The target is the shikimate dehydrogenase substrate binding N-terminal domain-containing protein from Flavobacteriales.

Target sequence: MKQYGLIGKTLDHSFSKSYFENKFITEHIQNASYSNFPLESIEEFKLLIKKKTFSGLNITIPYKTSIIPFLDELSDEAKSISAVNTIHFKNDKLIGYNTDYHRLS

Starting minibinder sequence: SIEEFAITEEDVEMLMSMDAATAIEALLALKPKRVAEARAAGLSEEEIDDFSQGYNLLFLILIPNQDEEKARRKAQ

All structures and binding effects described here are computed predictions, not measurements.

## Candidate 1: V12T/E13D

V12T/E13D is predicted to be neutral. In the binder's first helix, V12 lies against target F24, I25 and H28, whereas the more polar threonine keeps only H28. D13 adds a hydrogen bond to that histidine, perhaps offsetting the lost packing. The starting design remains the template, the best design so far and the one that receives the next mutations.

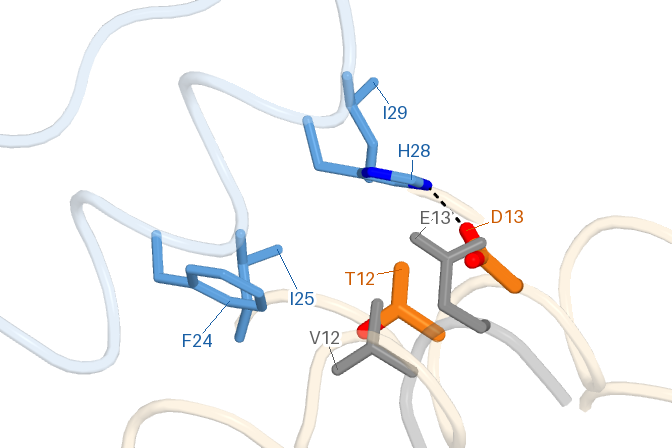
V12T/E13D near target F24, I25 and H28, with old side chains gray, new ones orange and target residues blue. Only one of the repeated predictions is pictured each time, with dashes for its possible hydrogen bonds; only those that persist from model to model count as bonds in the text.

## Candidate 2: L60Y

L60Y brings a large predicted loss. In the binder's third helix, L60 nestles among target strand residues Y4, G56, L57, T86 and H88. With tyrosine, the complex can no longer be modelled reliably. The likely reason is that a site suited to leucine cannot accommodate a long, rigid ring.

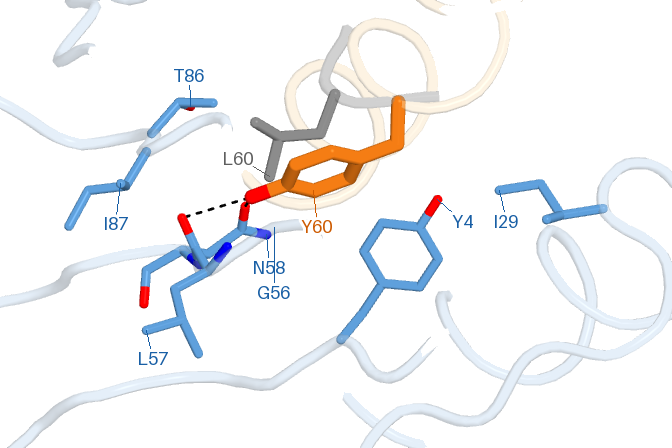
L60Y with target Y4, G56, L57 and T86.

## Candidate 3: E3A/N56R

E3A/N56R is predicted to be strongly deleterious. Alanine gives up the contact between the binder's N-terminal loop and target K17. In the third helix, N56 hydrogen-bonds to target T99; arginine trades this for a salt bridge with target D100, but brings its positive charge near target K64. Repulsion may contribute, although either mutation could be responsible.

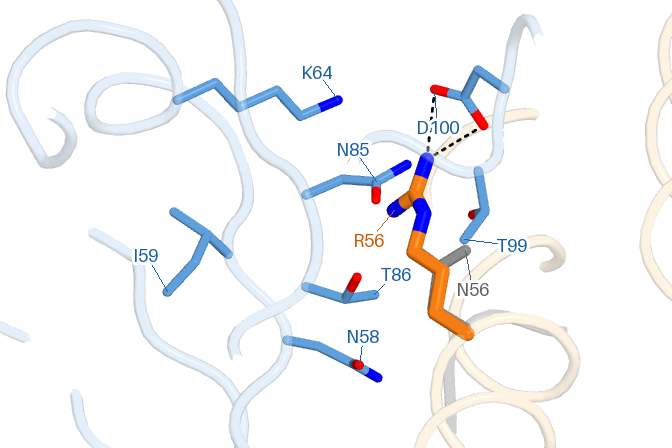
N56R among target K64, N85, T86, T99 and D100.

## Candidate 4: A6L/P32D

For A6L/P32D, predicted binding is essentially unchanged. Binder A6 only grazes target E21, and leucine finds no lasting partner. D32, in the second helix, hydrogen-bonds to target H102, but the binder loses some packing against target T99 and F15. These changes may cancel.

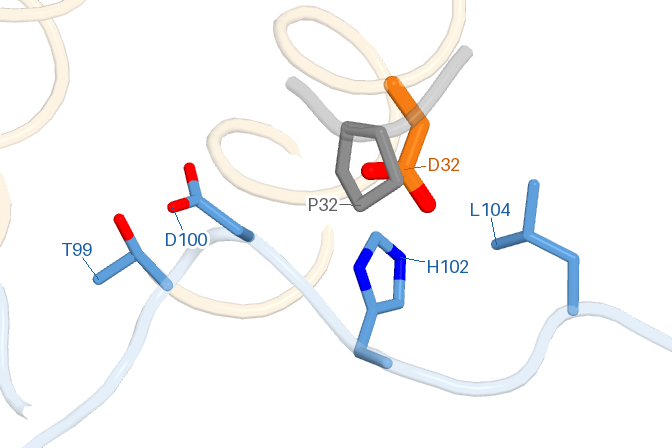
P32D beside target T99, D100 and H102.

## Candidate 5: P64D

P64D is predicted to bind more tightly and becomes the template. The binder's proline rests against target H88, while aspartate hydrogen-bonds to target Y4. Further along the third helix, D67 gains a hydrogen bond to target H88, and E68 forms a salt bridge with target K2. Proline disrupts helical backbone hydrogen bonding, so its removal may help this stretch settle against the target.

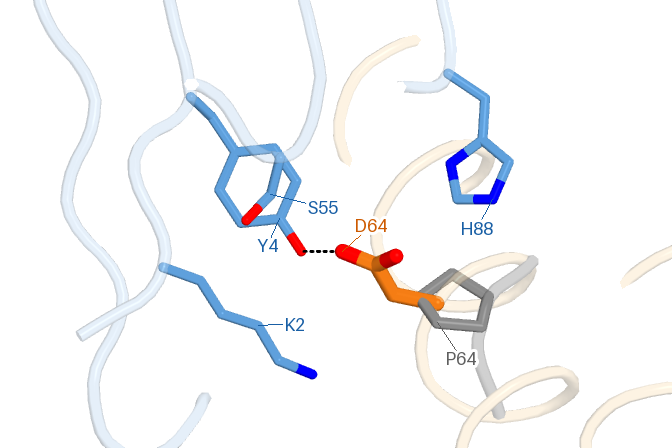
P64D near target K2, Y4 and H88.

## Candidate 6: D50H/I63L

D50H/I63L gives a predicted gain, and both mutations join D64 in the template. Binder D50 has little contact with the target, but histidine lies against F15 and S18, with a backbone hydrogen bond to S18. L63 keeps isoleucine's contact with target H88 and also reaches Y97. Elsewhere, binder P32 and V35 move against target D100, while binder Q53 loses its hydrogen bonding to target N58. Broader packing plausibly explains the gain, but neither mutation can be credited alone.

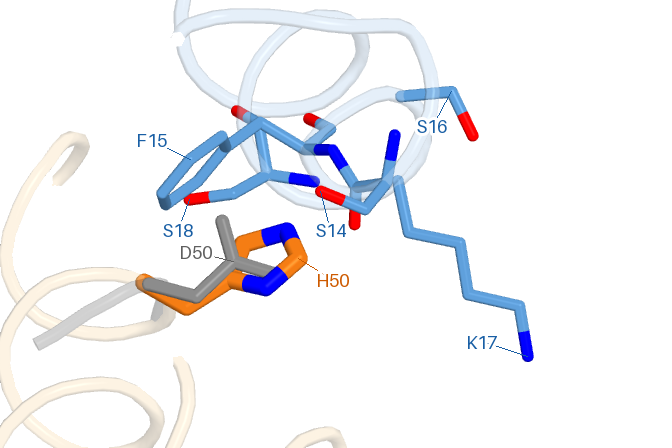
D50H beside target S14, F15 and S18.

## Candidate 7: V12A/L63Q

V12A/L63Q makes no appreciable predicted difference, so the template stays. The smaller A12 retains target F24 but loses I25. Q63 still touches target H88 and replaces leucine's packing against Y97 with a hydrogen bond. Both target residues are rings with polar groups, which may explain why either chemistry serves.

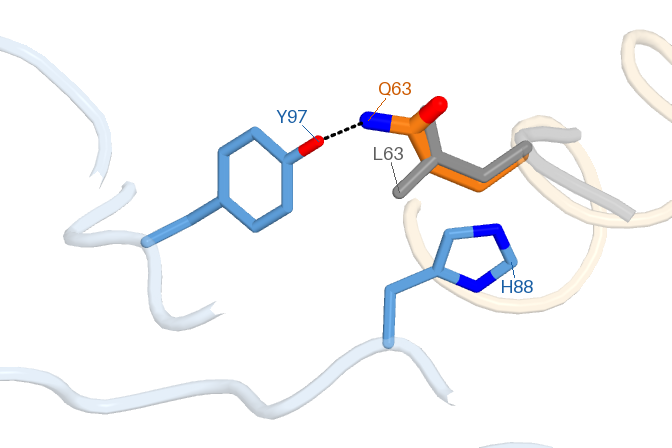
L63Q with target H88 and Y97.

## Candidate 8: D64G

The predicted effect of D64G is neutral. Glycine loses the hydrogen bond to target Y4 and only brushes H88. That bond thus appears dispensable, suggesting that the earlier gain owes more to removing proline. The template keeps D64.

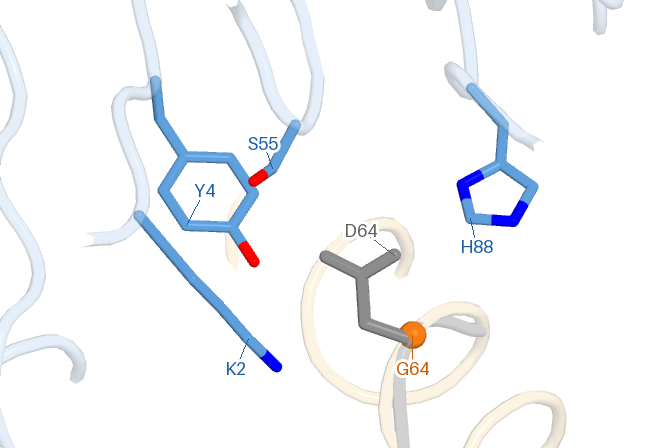
D64G near target Y4 and H88.

## Candidate 9: L57Q

With L57Q, the design is predicted to bind much more weakly. Binder L57, in the third helix, sits among target Y4, N22, I25 and Y34; glutamine holds only I25 and Y34. Binder Q53 also loses a hydrogen bond to target Y34. Placing an amide in this largely hydrophobic site probably costs both packing and favorable interactions with water.

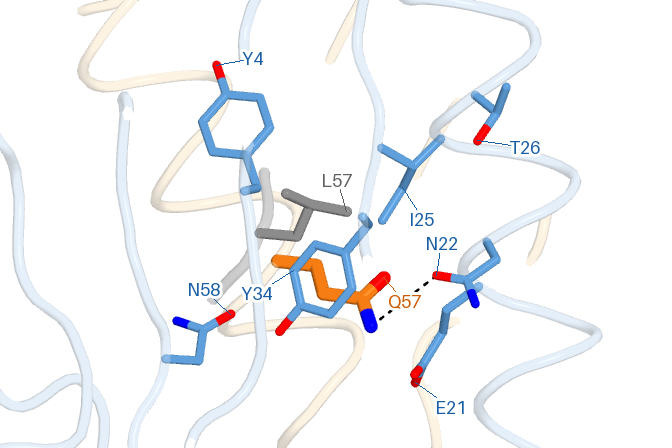
L57Q among target Y4, N22, I25 and Y34.

## Candidate 10: A29S

A29S leaves predicted binding about level and is not retained. Alanine and serine alike make only marginal contact from the binder's second helix to target H102, so the added hydroxyl seems to have little to do.

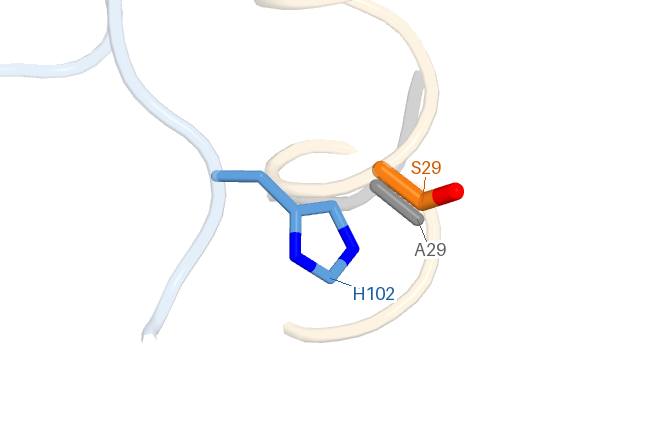
A29S near target H102.

## Candidate 11: E9M/H50Y

E9M/H50Y is predicted to be neutral. Binder M9 leans on target F24, as glutamate does. Y50 preserves histidine's contacts with target F15 and S18 and extends to S14. Either ring appears to suit this surface, and the template keeps E9 and H50.

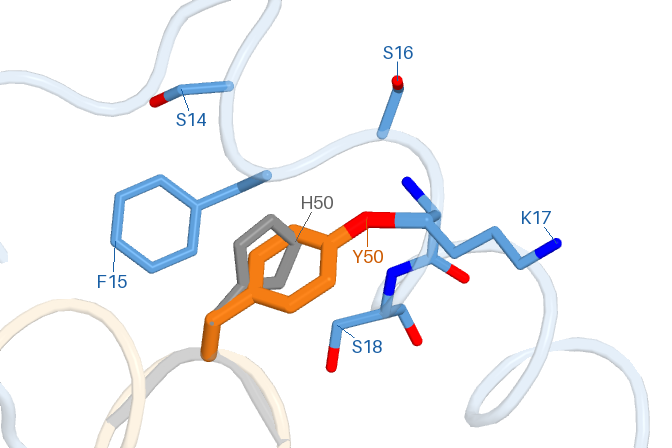
H50Y beside target S14, F15 and S18.

## Candidate 12: D67E

D67E produces neither a predicted gain nor a loss. Both acidic binder residues touch target K90 and form a salt bridge with it. The flexible lysine can presumably adjust to either length. D67 stays.

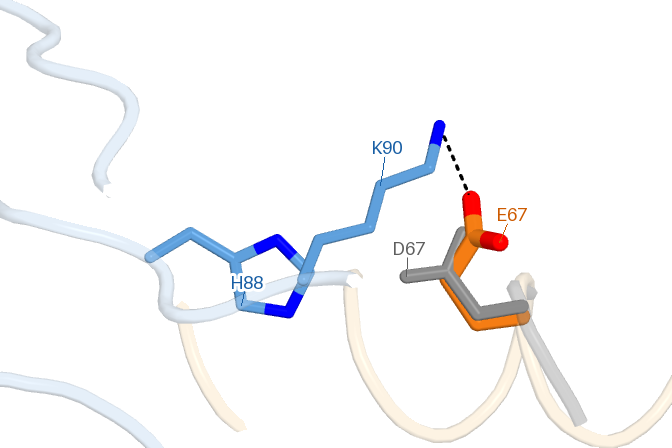
D67E with target H88 and K90.

## Candidate 13: D64L/D67I

A large predicted loss follows D64L/D67I. Binder L64 replaces the hydrogen bond to target Y4 with packing against Y4 and H88. I67 also contacts H88, abandoning the salt bridge to target K90. Farther away, binder P32 and V35 lose contact with target D100. Since glycine is tolerated at 64, the missing salt bridge or the added hydrophobic bulk is a likelier cause than the missing hydrogen bond, though the two mutations' effects cannot be separated.

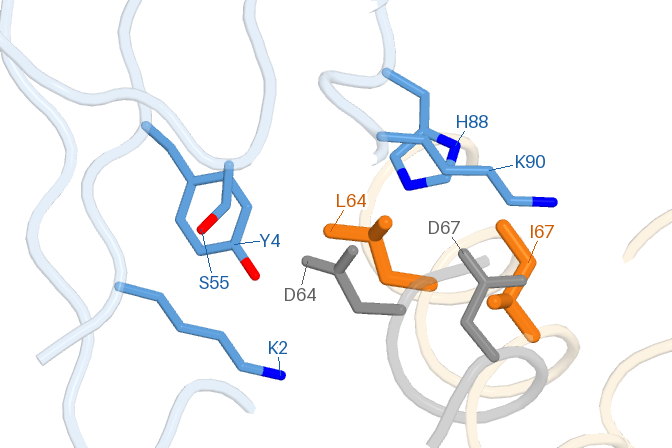
D64L/D67I near target Y4, H88 and K90.

## Candidate 14: L63F

L63F is predicted to be deleterious. Phenylalanine meets the same target residues as leucine, H88 and Y97, so the contacts do not explain the loss. Its rigid ring may fit less comfortably than the smaller leucine or flexible glutamine.

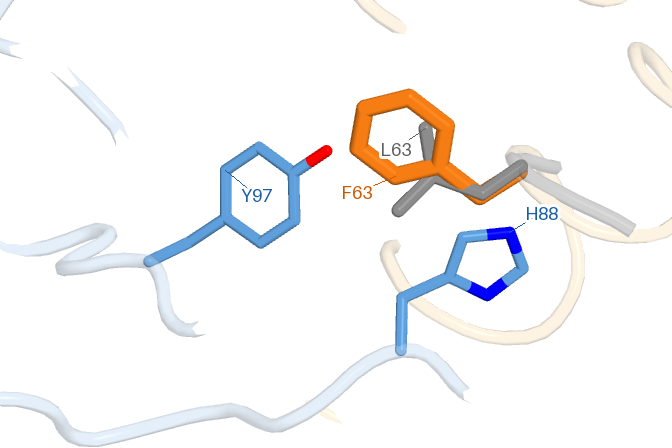
L63F with target H88 and Y97.

## Candidate 15: Q53N

Predicted binding holds steady with Q53N. In the template's third helix, Q53 touches target L6 and hydrogen-bonds to N22 and Y34. The shorter asparagine keeps L6, adds S18 and instead makes a backbone hydrogen bond with target N58. This region seems to offer alternative polar partners, and Q53 is kept.

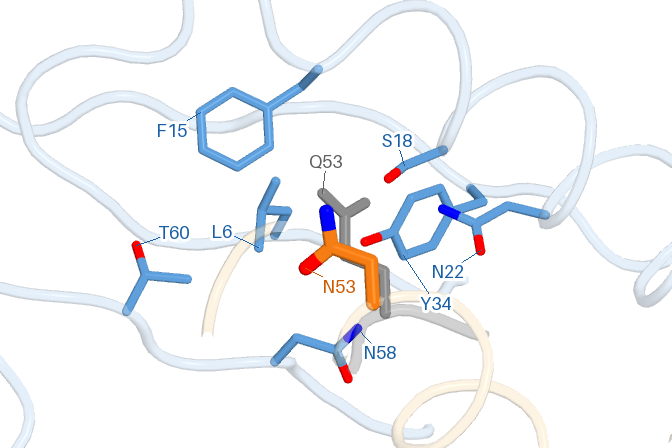
Q53N among target L6, S18, N22, Y34 and N58.

## Candidate 16: A29G/N56D

A29G/N56D is predicted to bind more weakly. Binder G29 loses the faint contact with target H102. D56 keeps the hydrogen bond to target T99, but loses asparagine's hydrogen bond to N58 and its packing against T86. Aspartate lacks the amide's hydrogen-bond donor, and glycine can destabilize a helix, so either could contribute.

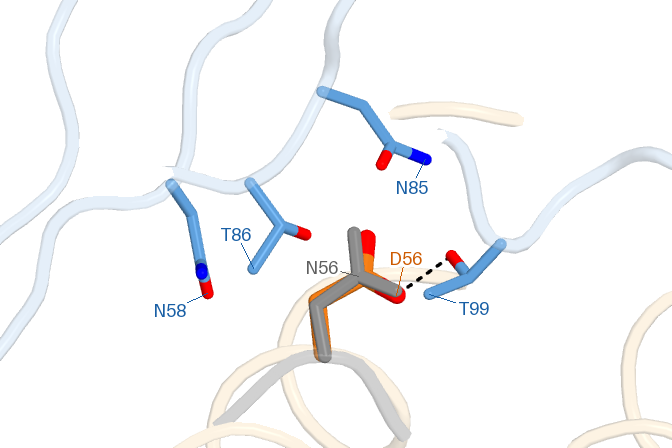
N56D with target N58, T86 and T99.

## What the target favors

The best design is candidate 6, which carries D50H/I63L/P64D and shows a large predicted gain over the start.

Final sequence: SIEEFAITEEDVEMLMSMDAATAIEALLALKPKRVAEARAAGLSEEEIDHFSQGYNLLFLILLDNQDEEKARRKAQ

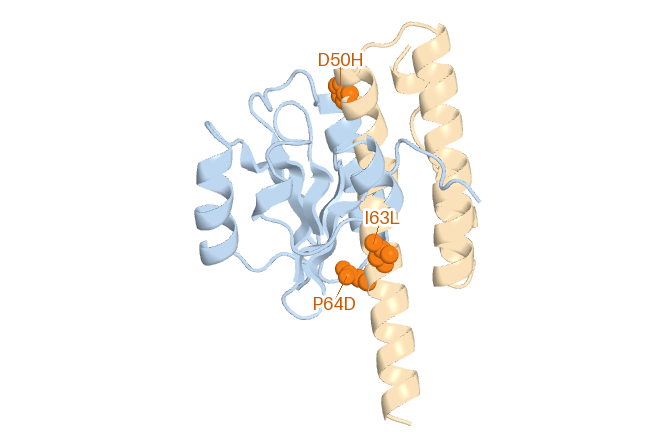
The final complex, with the target pale blue, the binder pale orange and side chains that differ from the start as orange spheres.

The binder's third helix carries most of the modelled interface. The predictions favor leucine at binder positions 57 and 60, facing the surface around target Y4, and strongly disfavor glutamine at 57 or tyrosine at 60. Binder F59 and I61 extend this hydrophobic face, and K31 forms a salt bridge with target D100, but these positions are untested.

Around that core, the predictions favor a neutral amide at binder 56; both charged replacements accompany predicted losses, though each comes with a second mutation. Either amide serves at 53, and histidine or tyrosine suits 50, against target F15. Position 63 accepts leucine or glutamine, but phenylalanine is best avoided.

Toward the helix end, the predictions favor aspartate or glycine over proline at 64, and an acidic residue at 67 facing target K90. Large hydrophobic side chains at both positions together are strongly disfavored. The substitutions tried at binder 6, 9, 12, 13 and 32 appear tolerated but bring no predicted gain.